Antibody variants against a Ditrysia ACB domain-containing protein

The site on this ACB domain-containing protein from Ditrysia posed a mixed chemical problem. An antibody Fv had to cover a polar loop together with helices in which charged, amide and hydrophobic side chains lay close together, and burying polar groups is costly unless they find new partners. All structures and outcomes described here were predicted by a model, and none was measured.

Target sequence: MSLDEQFSKVSTSVRNWKTTPSNDENLALYSLYKQATIGDVNIAEPSGMVENAKFKAWSGRKGISQDDAKKQYIDLAEKLAPKYA

Starting design: VH: EVQLVQSGAEVKKPGSSVKVSCKASGYTFDLYYMHWVRQAPGQGLEWIGEIDPEDGNAKYNQKFKDRATLTVDKSTSTAYMELSSLRSEDTAVYYCARDYGYGLRAGLLVWGQGTLVTVSS VL: DIQMTQSPSSVSASVGDRVTITCKASQSITEHLAWYQQKPGKSPKLLIYKTFGLQSGVPSRFSDSGSGTDFTLTISSLQPEDFATYFCQQSYTRPRTFGGGTKVEIK

Predicted starting complex, target first:
Amino acid sequence: MSLDEQFSKVSTSVRNWKTTPSNDENLALYSLYKQATIGDVNIAEPSGMVENAKFKAWSGRKGISQDDAKKQYIDLAEKLAPKYA
Amino acid sequence: EVQLVQSGAEVKKPGSSVKVSCKASGYTFDLYYMHWVRQAPGQGLEWIGEIDPEDGNAKYNQKFKDRATLTVDKSTSTAYMELSSLRSEDTAVYYCARDYGYGLRAGLLVWGQGTLVTVSS
Amino acid sequence: DIQMTQSPSSVSASVGDRVTITCKASQSITEHLAWYQQKPGKSPKLLIYKTFGLQSGVPSRFSDSGSGTDFTLTISSLQPEDFATYFCQQSYTRPRTFGGGTKVEIK
């Protein structure tokens, strides 16, 4: 299974988890997903509390390659799955 | 500007179906789940289900599972909710609403204007 | 399904009053609670998601507290534009469920 196939399978599994991770865990997953799919943050800092939290989390991943972000996303999701799947 | 614009009000007979559209603009449609919520007159809010626009995977409130169908058309950035076998108690305002995306199962941030569906004989 | 029990169902209050609305979940939802305001004929408006705080443009007189099963929304000094119906909603598990609503009316 390729890295891209594994990433897609794991991200699909995350969206189907039975219960919701903490907000910090969600932002960690979100930020790795954005880094994996888009790369470095490419928007201006938004207003709004939730949009700003998403921006800051994504900005914190700057410099991680898209492939490394996929690997880190998979690792985090697998670590969290026993709690939330 | 993020917007969800829904189709207009409908009057339906019992036993028929309704399909409500929700056109999204101002954001990347595929990255955010679309939710459907209804509100009967003078009543609270009831979650119908959600759909991932990326692959069309939908999850339903069990109450609606046999009658509701959620779909998307990615080419037009439009979500649809179809409710079949309509009854008078299905009279409600139907809303589409977008969440925060990608596992951030927080509140419903952006709402459509609502579509009144009236079911009467 | 997680039942969300909201109280009171209505409150009659004056401008300047402190208003507190409670929401109780039938099981722990940890921190995954949202508060909405809805005015007649309008869509609900997200005010607060518990750990993300106030949404942009929401006045600081709105605050929330609680975790687990017991949550409150507080309006510290009621303003004329705050007369509306308020709903809590859990996003911890599917289906997402709402409280029955609290109508805040002018006295």
């Amino acid at each position: 299974m390729s890295l891209d196939e594994q990433f897609s399978k794991v991200s699909t599994s995350v969206r189907n988890w039975k219960t919701t991770p903490s907000n910090d865990e969600n932002l960690a997953l979100y930020s790795l997903y954005k880094q994996a799919t888009i790369g470095d943050v490419n928007i201006a800092e938004p207003s709004g509390m939730v949009e700003n939290a998403k921006f800051k989390a994504w900005s914190g991943r700057k410099g991680i390659s898209q492939d490394d972000a996929k690997k880190q996303y998979i690792d985090l999701a697998e670590k969290l799955a026993p709690k939330y799947a | 500007e993020v917007q969800l614009v829904q189709s207009g009000a409908e009057v339906k007979k019992p036993g028929s179906s309704v399909k409500v559209s929700c056109k999204a603009s101002g954001y990347t449609f595929d990255l955010y789940y679309m939710h459907w919520v209804r509100q009967a007159p003078g009543q609270g809010l009831e979650w119908i289900g959600e759909i991932d626009p990326e692959d069309g995977n939908a999850k339903y409130n069990q109450k609606f599972k046999d009658r509701a169908t959620l779909t998307v058309d990615k080419s037009t950035s439009t979500a649809y909710m179809e409710l079949s076998s309509l009854r008078s108690e299905d009279t409600a305002v139907y809303y589409c609403a977008r969440d925060y995306g990608y596992g951030l199962r927080a509140g419903l941030l952006v709402w459509g204007q609502g579509t009144l569906v009236t079911v009467s004989s | 399904d997680i039942q969300m029990t909201q109280s009171p169902s209505s409150v009659s209050a004056s401008v300047g009053d402190r208003v507190t609305i409670t929401c109780k979940a039938s099981q722990s939802i940890t921190e995954h609670l949202a508060w909405y305001q809805q005015k007649p004929g309008k869509s609900p408006k997200l005010l607060i998601y518990k750990t993300f705080g106030l949404q942009s443009g929401v006045p600081s007189r709105f605050s929330d507290s609680g975790s687990g099963t017991d949550f409150t929304l507080t309006i510290s000094s009621l303003q004329p534009e705050d007369f509306a119906t308020y709903f809590c909603q859990q996003s911890y598990t599917r289906p997402r469920t709402f409280g029955g609503g609290t109508k805040v009316e002018i006295k």

HC and LC mark the antibody's heavy and light chains, and residues without either label belong to the target. Numbering is sequential along each chain and follows no antibody scheme. Each design was made from the running best, initially the starting design, and its edits were carried forward only if it ranked higher.

The first design combined HC L31V and LC G53S at the rim, where HC Leu31 grazed Lys34 and LC Gly53 grazed Met49. Computed binding stayed about level. Neither new residue held a steady contact, while HC Tyr102 gained a hydrogen bond to Lys34 and LC Phe52 came away from Asn23. The original glancing contacts probably contributed little.

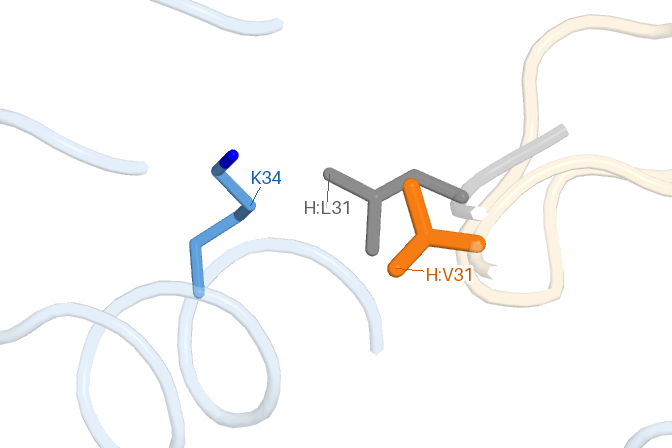
HC L31V is shown near Lys34, with the old side chain in gray, the new one in orange and the target in blue. In every panel, a dashed line is a polar contact in that particular model; a bond that most other predictions lack is treated as absent in the text.

HC Y102F and LC T93K altered a tyrosine that lay against Tyr30 and Tyr33 and a threonine that hydrogen-bonded to the Lys18 backbone. The design ranked about the same as the running best. The phenylalanine rested on Tyr30 and Lys34, and the lysine on Thr19. Neither hydroxyl seemed essential, although opposing effects could have cancelled.

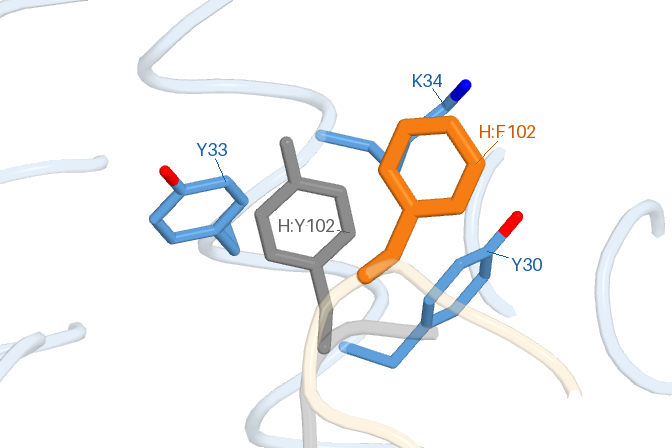
HC Y102F is shown with target Tyr30, Tyr33 and Lys34.

LC T93Y replaced the same threonine at the Lys18 backbone, this time alone. It was predicted to weaken binding. The ring lay on Thr19, while HC Tyr33 lost contact with Arg15, HC Leu104 with Tyr30 and HC Arg105 with Trp17. Because lysine had also given up the Lys18 bond, the likelier cause was a rigid, bulky ring shifting the interface.

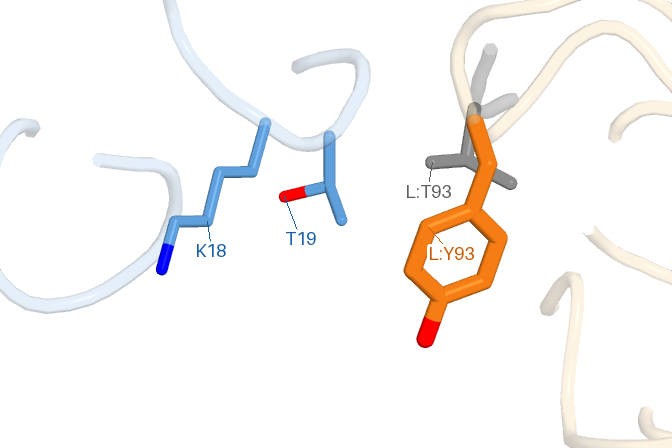
LC T93Y is shown beside Lys18 and Thr19.

LC H32N changed a histidine that hydrogen-bonded to the backbone of Thr20 and Pro21 and pressed against Thr20 and Ser22. Computed binding went down. The complex could not be modelled reliably, so the new contacts were unknown. Asparagine can form similar bonds, but it may have lacked the ring's reach and packing surface.

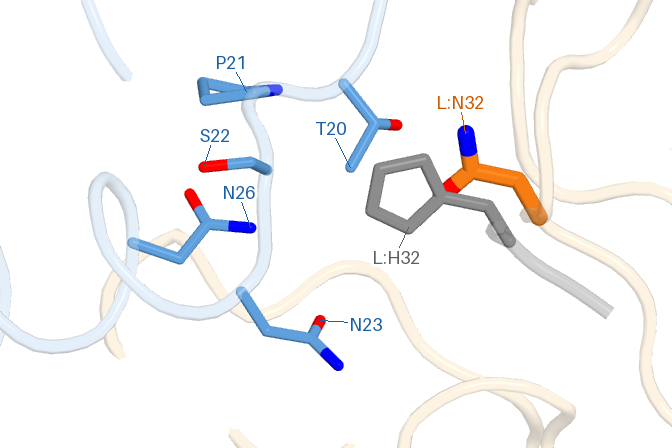
LC H32N is shown with Thr20, Pro21, Ser22, Asn23 and Asn26.

HC Y32F and HC G103N came together. The tyrosine only brushed Lys54, and the glycine bonded to Asn26 through its backbone. This design ranked far lower, and its placement on the target was uncertain. Glycine permits tight turns and close approach, so a side chain may have disturbed the third heavy-chain binding loop, but neither edit was tested alone.

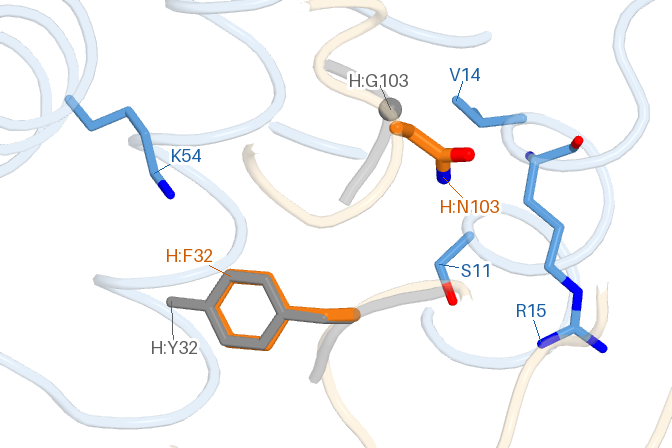
HC G103N and HC Y32F are overlaid on the earlier design's pose, with Ser11, Val14, Arg15 and Lys54.

HC R105K and LC R94K exchanged arginines that hydrogen-bonded to the target backbone, the former at Trp17 and Thr19 and the latter at Arg15 and Trp17. HC Arg105 also leaned on Thr20. Computed binding fell sharply, and no dependable structure emerged. Since charge was preserved, the flat guanidinium group and its spread of hydrogen-bond donors probably mattered at one or both positions.

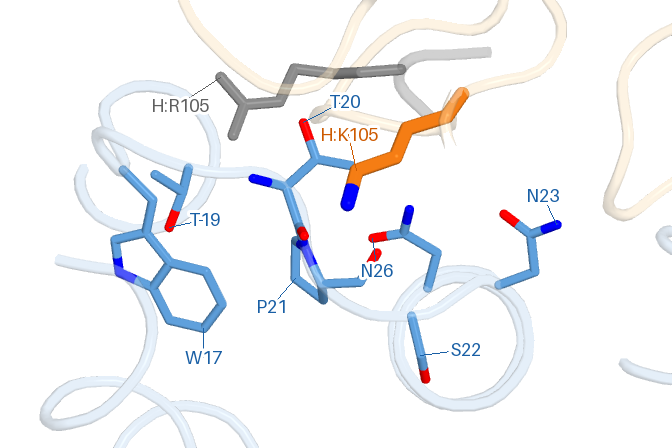
HC R105K is overlaid on the earlier design's pose, near Trp17, Thr19, Thr20 and Asn26.

HC R105S removed that arginine from Trp17, Thr19 and Thr20 again, now alongside LC Q55V, where glutamine skimmed Val50. The ranking hardly moved. Serine only grazed Thr20 and Asn23, valine had no lasting contact, and some packing elsewhere loosened as LC Phe52 reached Met49. HC Arg105 thus looked replaceable, which cast suspicion on LC R94K in the previous design without isolating it.

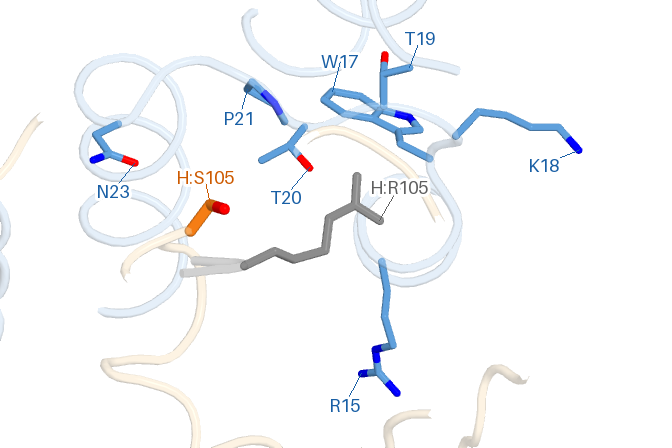
HC R105S is shown with Arg15, Asn23 and the loop from Trp17 to Pro21.

HC Y33F took the hydroxyl off a ring that lay against Arg15. The design ranked far better and became the running best. Phenylalanine kept the same contact, so the contacts did not explain the gain. One possibility was that the hydroxyl had been partly buried without a good partner.

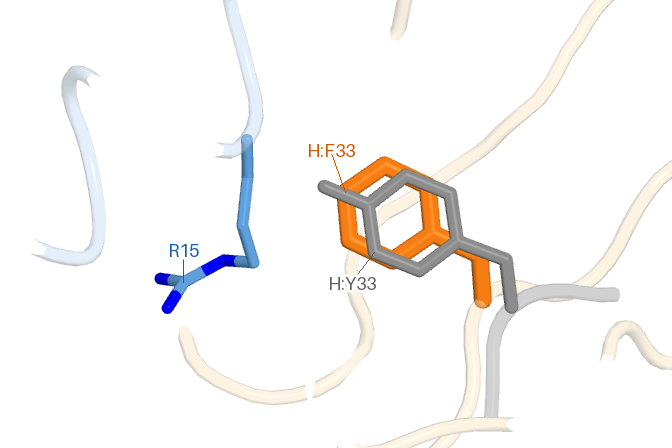
HC Y33F is shown against Arg15.

HC F33Y restored that hydroxyl beside Arg15, and LC L54Y enlarged a residue at the fringe of Met49 and Val50. Together they were predicted to weaken binding greatly. HC Tyr33 still lay on Arg15, LC Tyr54 merely brushed Met49, and HC Arg105 changed partners. Given the preceding single edit, the returning hydroxyl probably accounted for much of the loss.

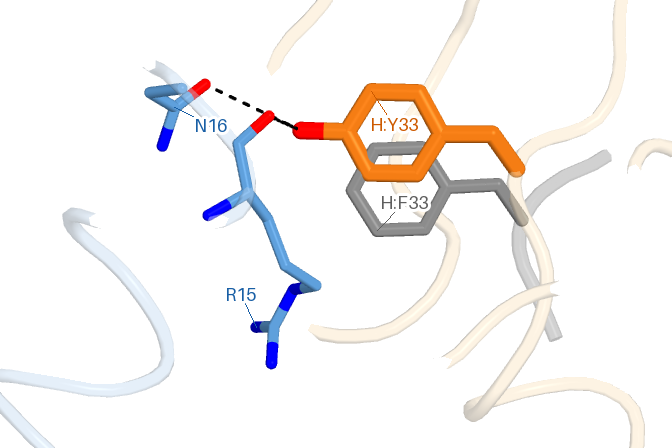
HC F33Y is shown with Arg15 and Asn16.

LC E31D shortened a glutamate that touched Asn23 and bonded to its backbone, while LC S91G trimmed a serine whose own backbone bonded to Thr20. The pair ranked worse. Glycine kept the Thr20 bond, but aspartate made no steady contact, and HC Tyr102 and HC Leu104 lost some packing. The shorter acid's failure to reach Asn23 was the more plausible cause.

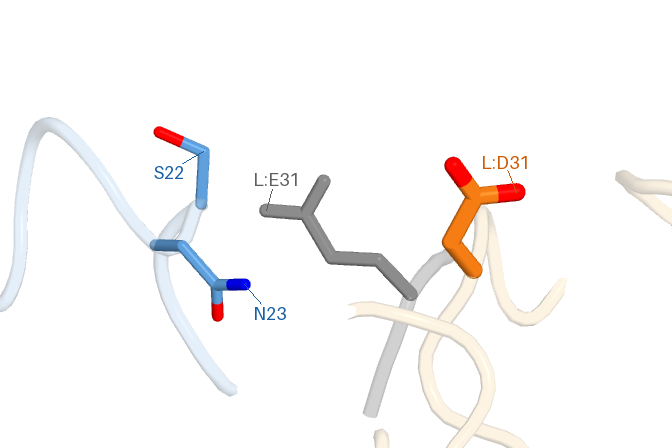
LC E31D is shown beside Ser22 and Asn23.

HC D52G removed an aspartate that formed a salt bridge with Arg15, and LC S91Y put a ring at the position bonded to Thr20. Computed binding dropped. The tyrosine retained the backbone bond and added packing against Thr20, whereas the glycine had no stable contact. Losing the salt bridge was a likely cost, though the tyrosine's bulk could also have contributed.

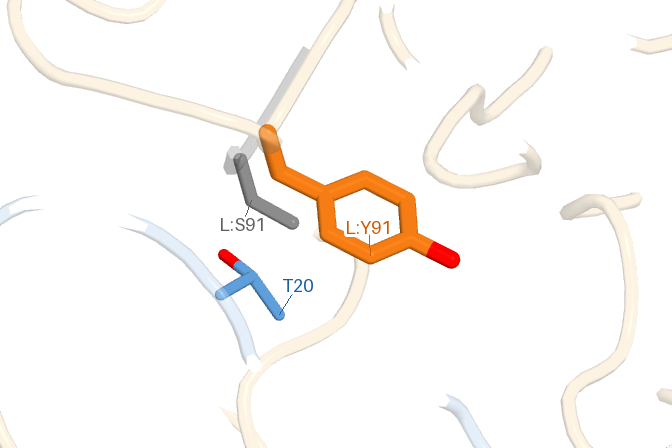
LC S91Y is shown next to Thr20.

LC T51G and LC Q55E changed a threonine that touched and hydrogen-bonded to Asn23 and a glutamine that rested on Val50. This design ranked higher, and both edits were carried forward. Glycine scarcely reached Asn23, but the backbone of LC Lys50 now bonded to it. The glutamate stayed on Val50 despite the like charge of nearby Glu51. Glycine may have let the loop settle against Asn23, although the edits were not separated.

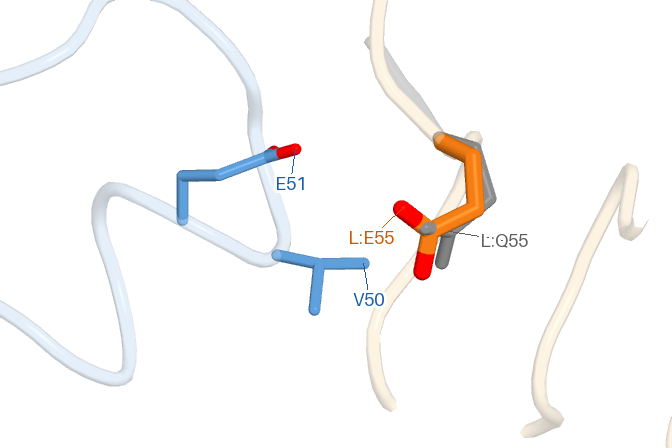
LC Q55E is shown with Val50 and Glu51.

HC K59N replaced a lysine lying against Asn16, and LC Y92S replaced a tyrosine that covered Thr19 and bonded to Thr20 through its backbone. The edits were predicted to weaken binding. Asparagine formed a hydrogen bond to Asn16, and serine kept the backbone bonds but left Thr19 uncovered. The new polar contact apparently did not repay the packing lost at one or both sites.

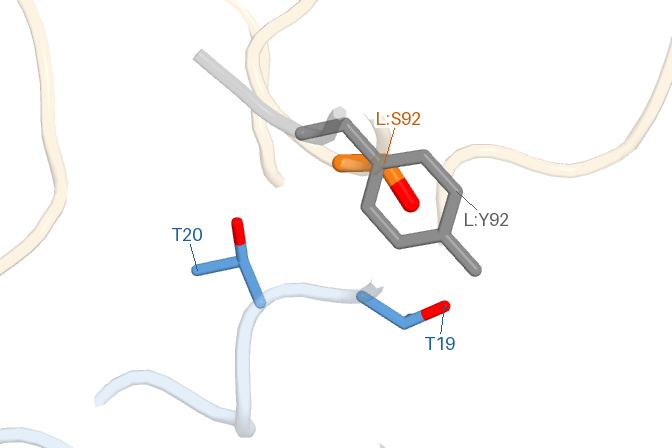
LC Y92S is shown with Thr19 and Thr20.

HC K59E reversed the charge of the lysine on Asn16, and LC G53S added a side chain where glycine grazed Met49. Computed binding went down steeply. The glutamate hardly touched Asn16, the serine settled against Met49, and HC Arg105 lost its backbone bond to Asn26. LC G53S had been tolerated in an earlier pairing, so the charge reversal was the stronger suspect.

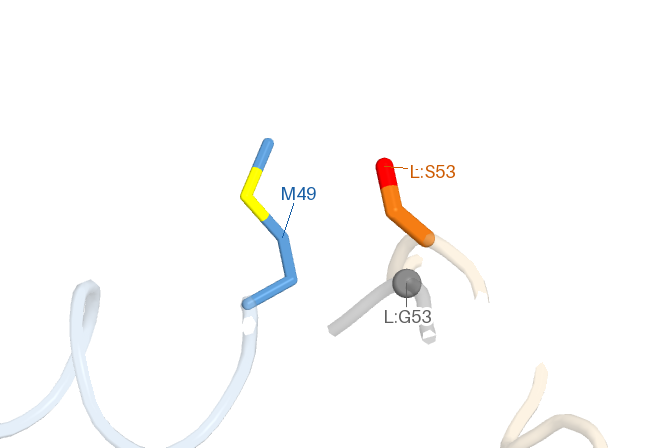
LC G53S is shown beside Met49.

HC L31E placed an acid where leucine now brushed target Tyr33, and LC S91G again trimmed the serine bonded to Thr20. Computed binding went up, making this the running best. The glutamate formed a salt bridge with Lys34, and glycine kept the backbone bond. LC Tyr49 gained contact with Val50 and LC Phe52 with Ala53, while HC Arg105 let go of the target loop. The salt bridge offered a plausible explanation, but neither edit was tried alone.

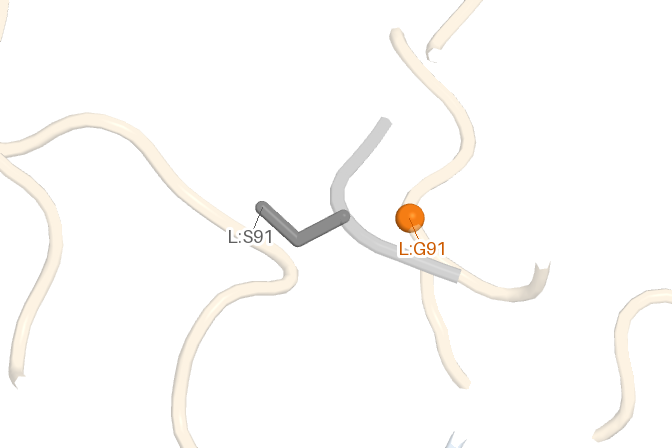
LC S91G is shown with no target residue close enough to draw.

HC E54L replaced a glutamate that by then formed a salt bridge with Arg15, and HC L109P changed a residue with no steady target contact. The pair was predicted to strengthen binding and was kept. Leucine only skimmed Arg15 and proline stayed off the target, so the contacts gave no explanation. Proline may have stiffened its loop, and neighbouring acids may have made the glutamate redundant.

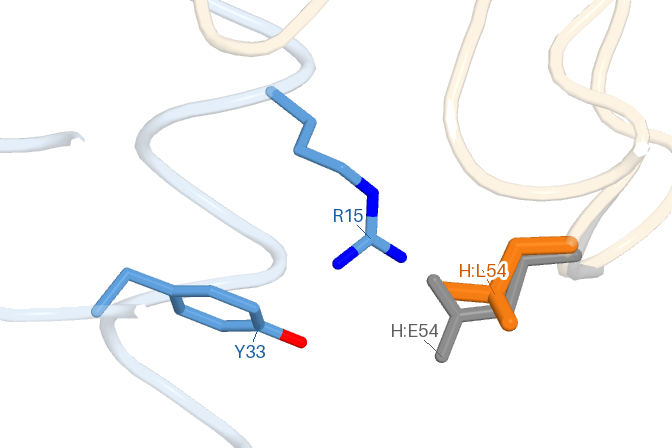
HC E54L is shown with target Arg15 and Tyr33.

HC L54E returned an acid to the edge of Arg15, while LC Y92K replaced the tyrosine that covered Thr19 and bonded to Thr20. Computed binding was essentially unchanged. The glutamate did not regain its salt bridge. Lysine lost the Thr19 packing but kept the backbone bonds and added a side-chain bond to the Thr20 backbone, suggesting that this position did not strictly need a ring.

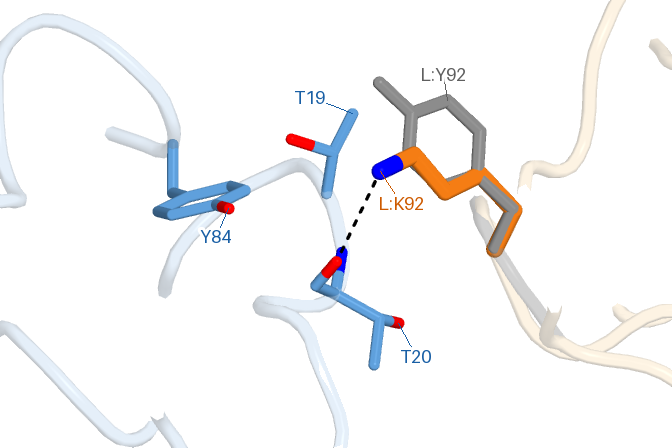
LC Y92K is shown with Thr19, Thr20 and Tyr84.

HC L54R changed the leucine that skimmed Arg15, and HC Y102A removed a ring lying across Tyr30, Tyr33 and Lys34. The design ranked about level with the running best. Arginine lay against Arg15 despite their like charges, and it touched and hydrogen-bonded to target Tyr33. Alanine contacted Tyr30 and Lys54. Either the arginine made up for the missing ring, or the ring contributed less than its size suggested.

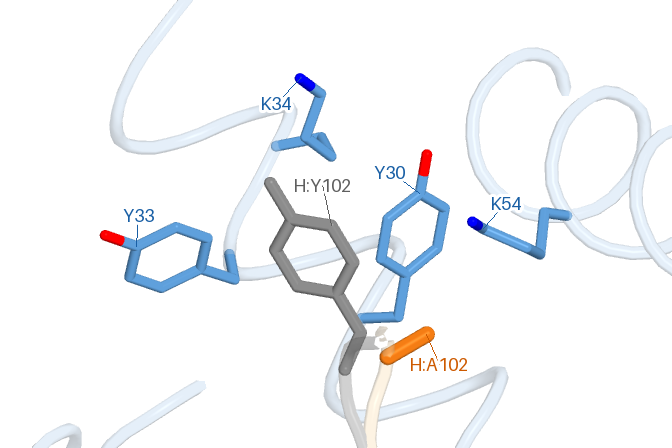
HC Y102A is shown with target Tyr30, Tyr33, Lys34 and Lys54.

The best design overall carried HC L31E, Y33F, E54L and L109P together with LC T51G, Q55E and S91G. It ranked far higher than the starting design, and its interface was predicted with confidence.

Final design: VH: EVQLVQSGAEVKKPGSSVKVSCKASGYTFDEYFMHWVRQAPGQGLEWIGEIDPLDGNAKYNQKFKDRATLTVDKSTSTAYMELSSLRSEDTAVYYCARDYGYGLRAGLPVWGQGTLVTVSS VL: DIQMTQSPSSVSASVGDRVTITCKASQSITEHLAWYQQKPGKSPKLLIYKGFGLESGVPSRFSDSGSGTDFTLTISSLQPEDFATYFCQQGYTRPRTFGGGTKVEIK

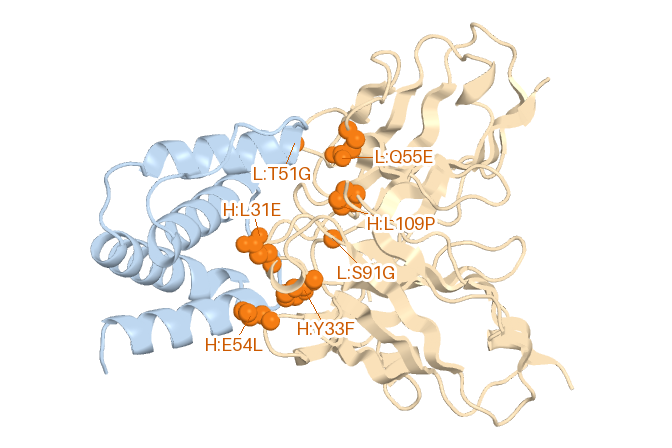
The final complex is shown with the target in pale blue, the antibody in pale orange and the side chains that differ from the start as orange spheres.

On the heavy chain, the predictions most clearly favored phenylalanine over tyrosine at HC position 33, against Arg15. In the best design, acids met the target's positive charges, with HC Asp52 and HC Asp55 at Arg15 and HC Glu31 at Lys34, while HC Arg98 paired with Glu51. Designs that kept HC Lys59 beside Asn16 outranked their variants with asparagine or glutamate there, although those carried second edits. Aromatic rings from HC Tyr100, LC Tyr49 and LC Phe52 surrounded Val50, but these were never varied.

Along the stretch from Trp17 to Asn23, the predictions favored side chains able to reach the target backbone: histidine at LC position 32, probably glutamate at LC position 31 and probably arginine at LC position 94. LC positions 91 and 92 held Thr20 through their own backbones with every side chain tried, and HC positions 54, 102 and 105 showed some tolerance in paired edits. The changes to avoid were a hydroxyl on HC Phe33, asparagine in place of LC His32 and tyrosine in place of LC Thr93. Less directly, the predictions also argued against shortening LC Glu31, removing HC Asp52, reversing the charge of HC Lys59, enlarging HC Gly103 or swapping LC Arg94 and HC Arg105 together for lysines.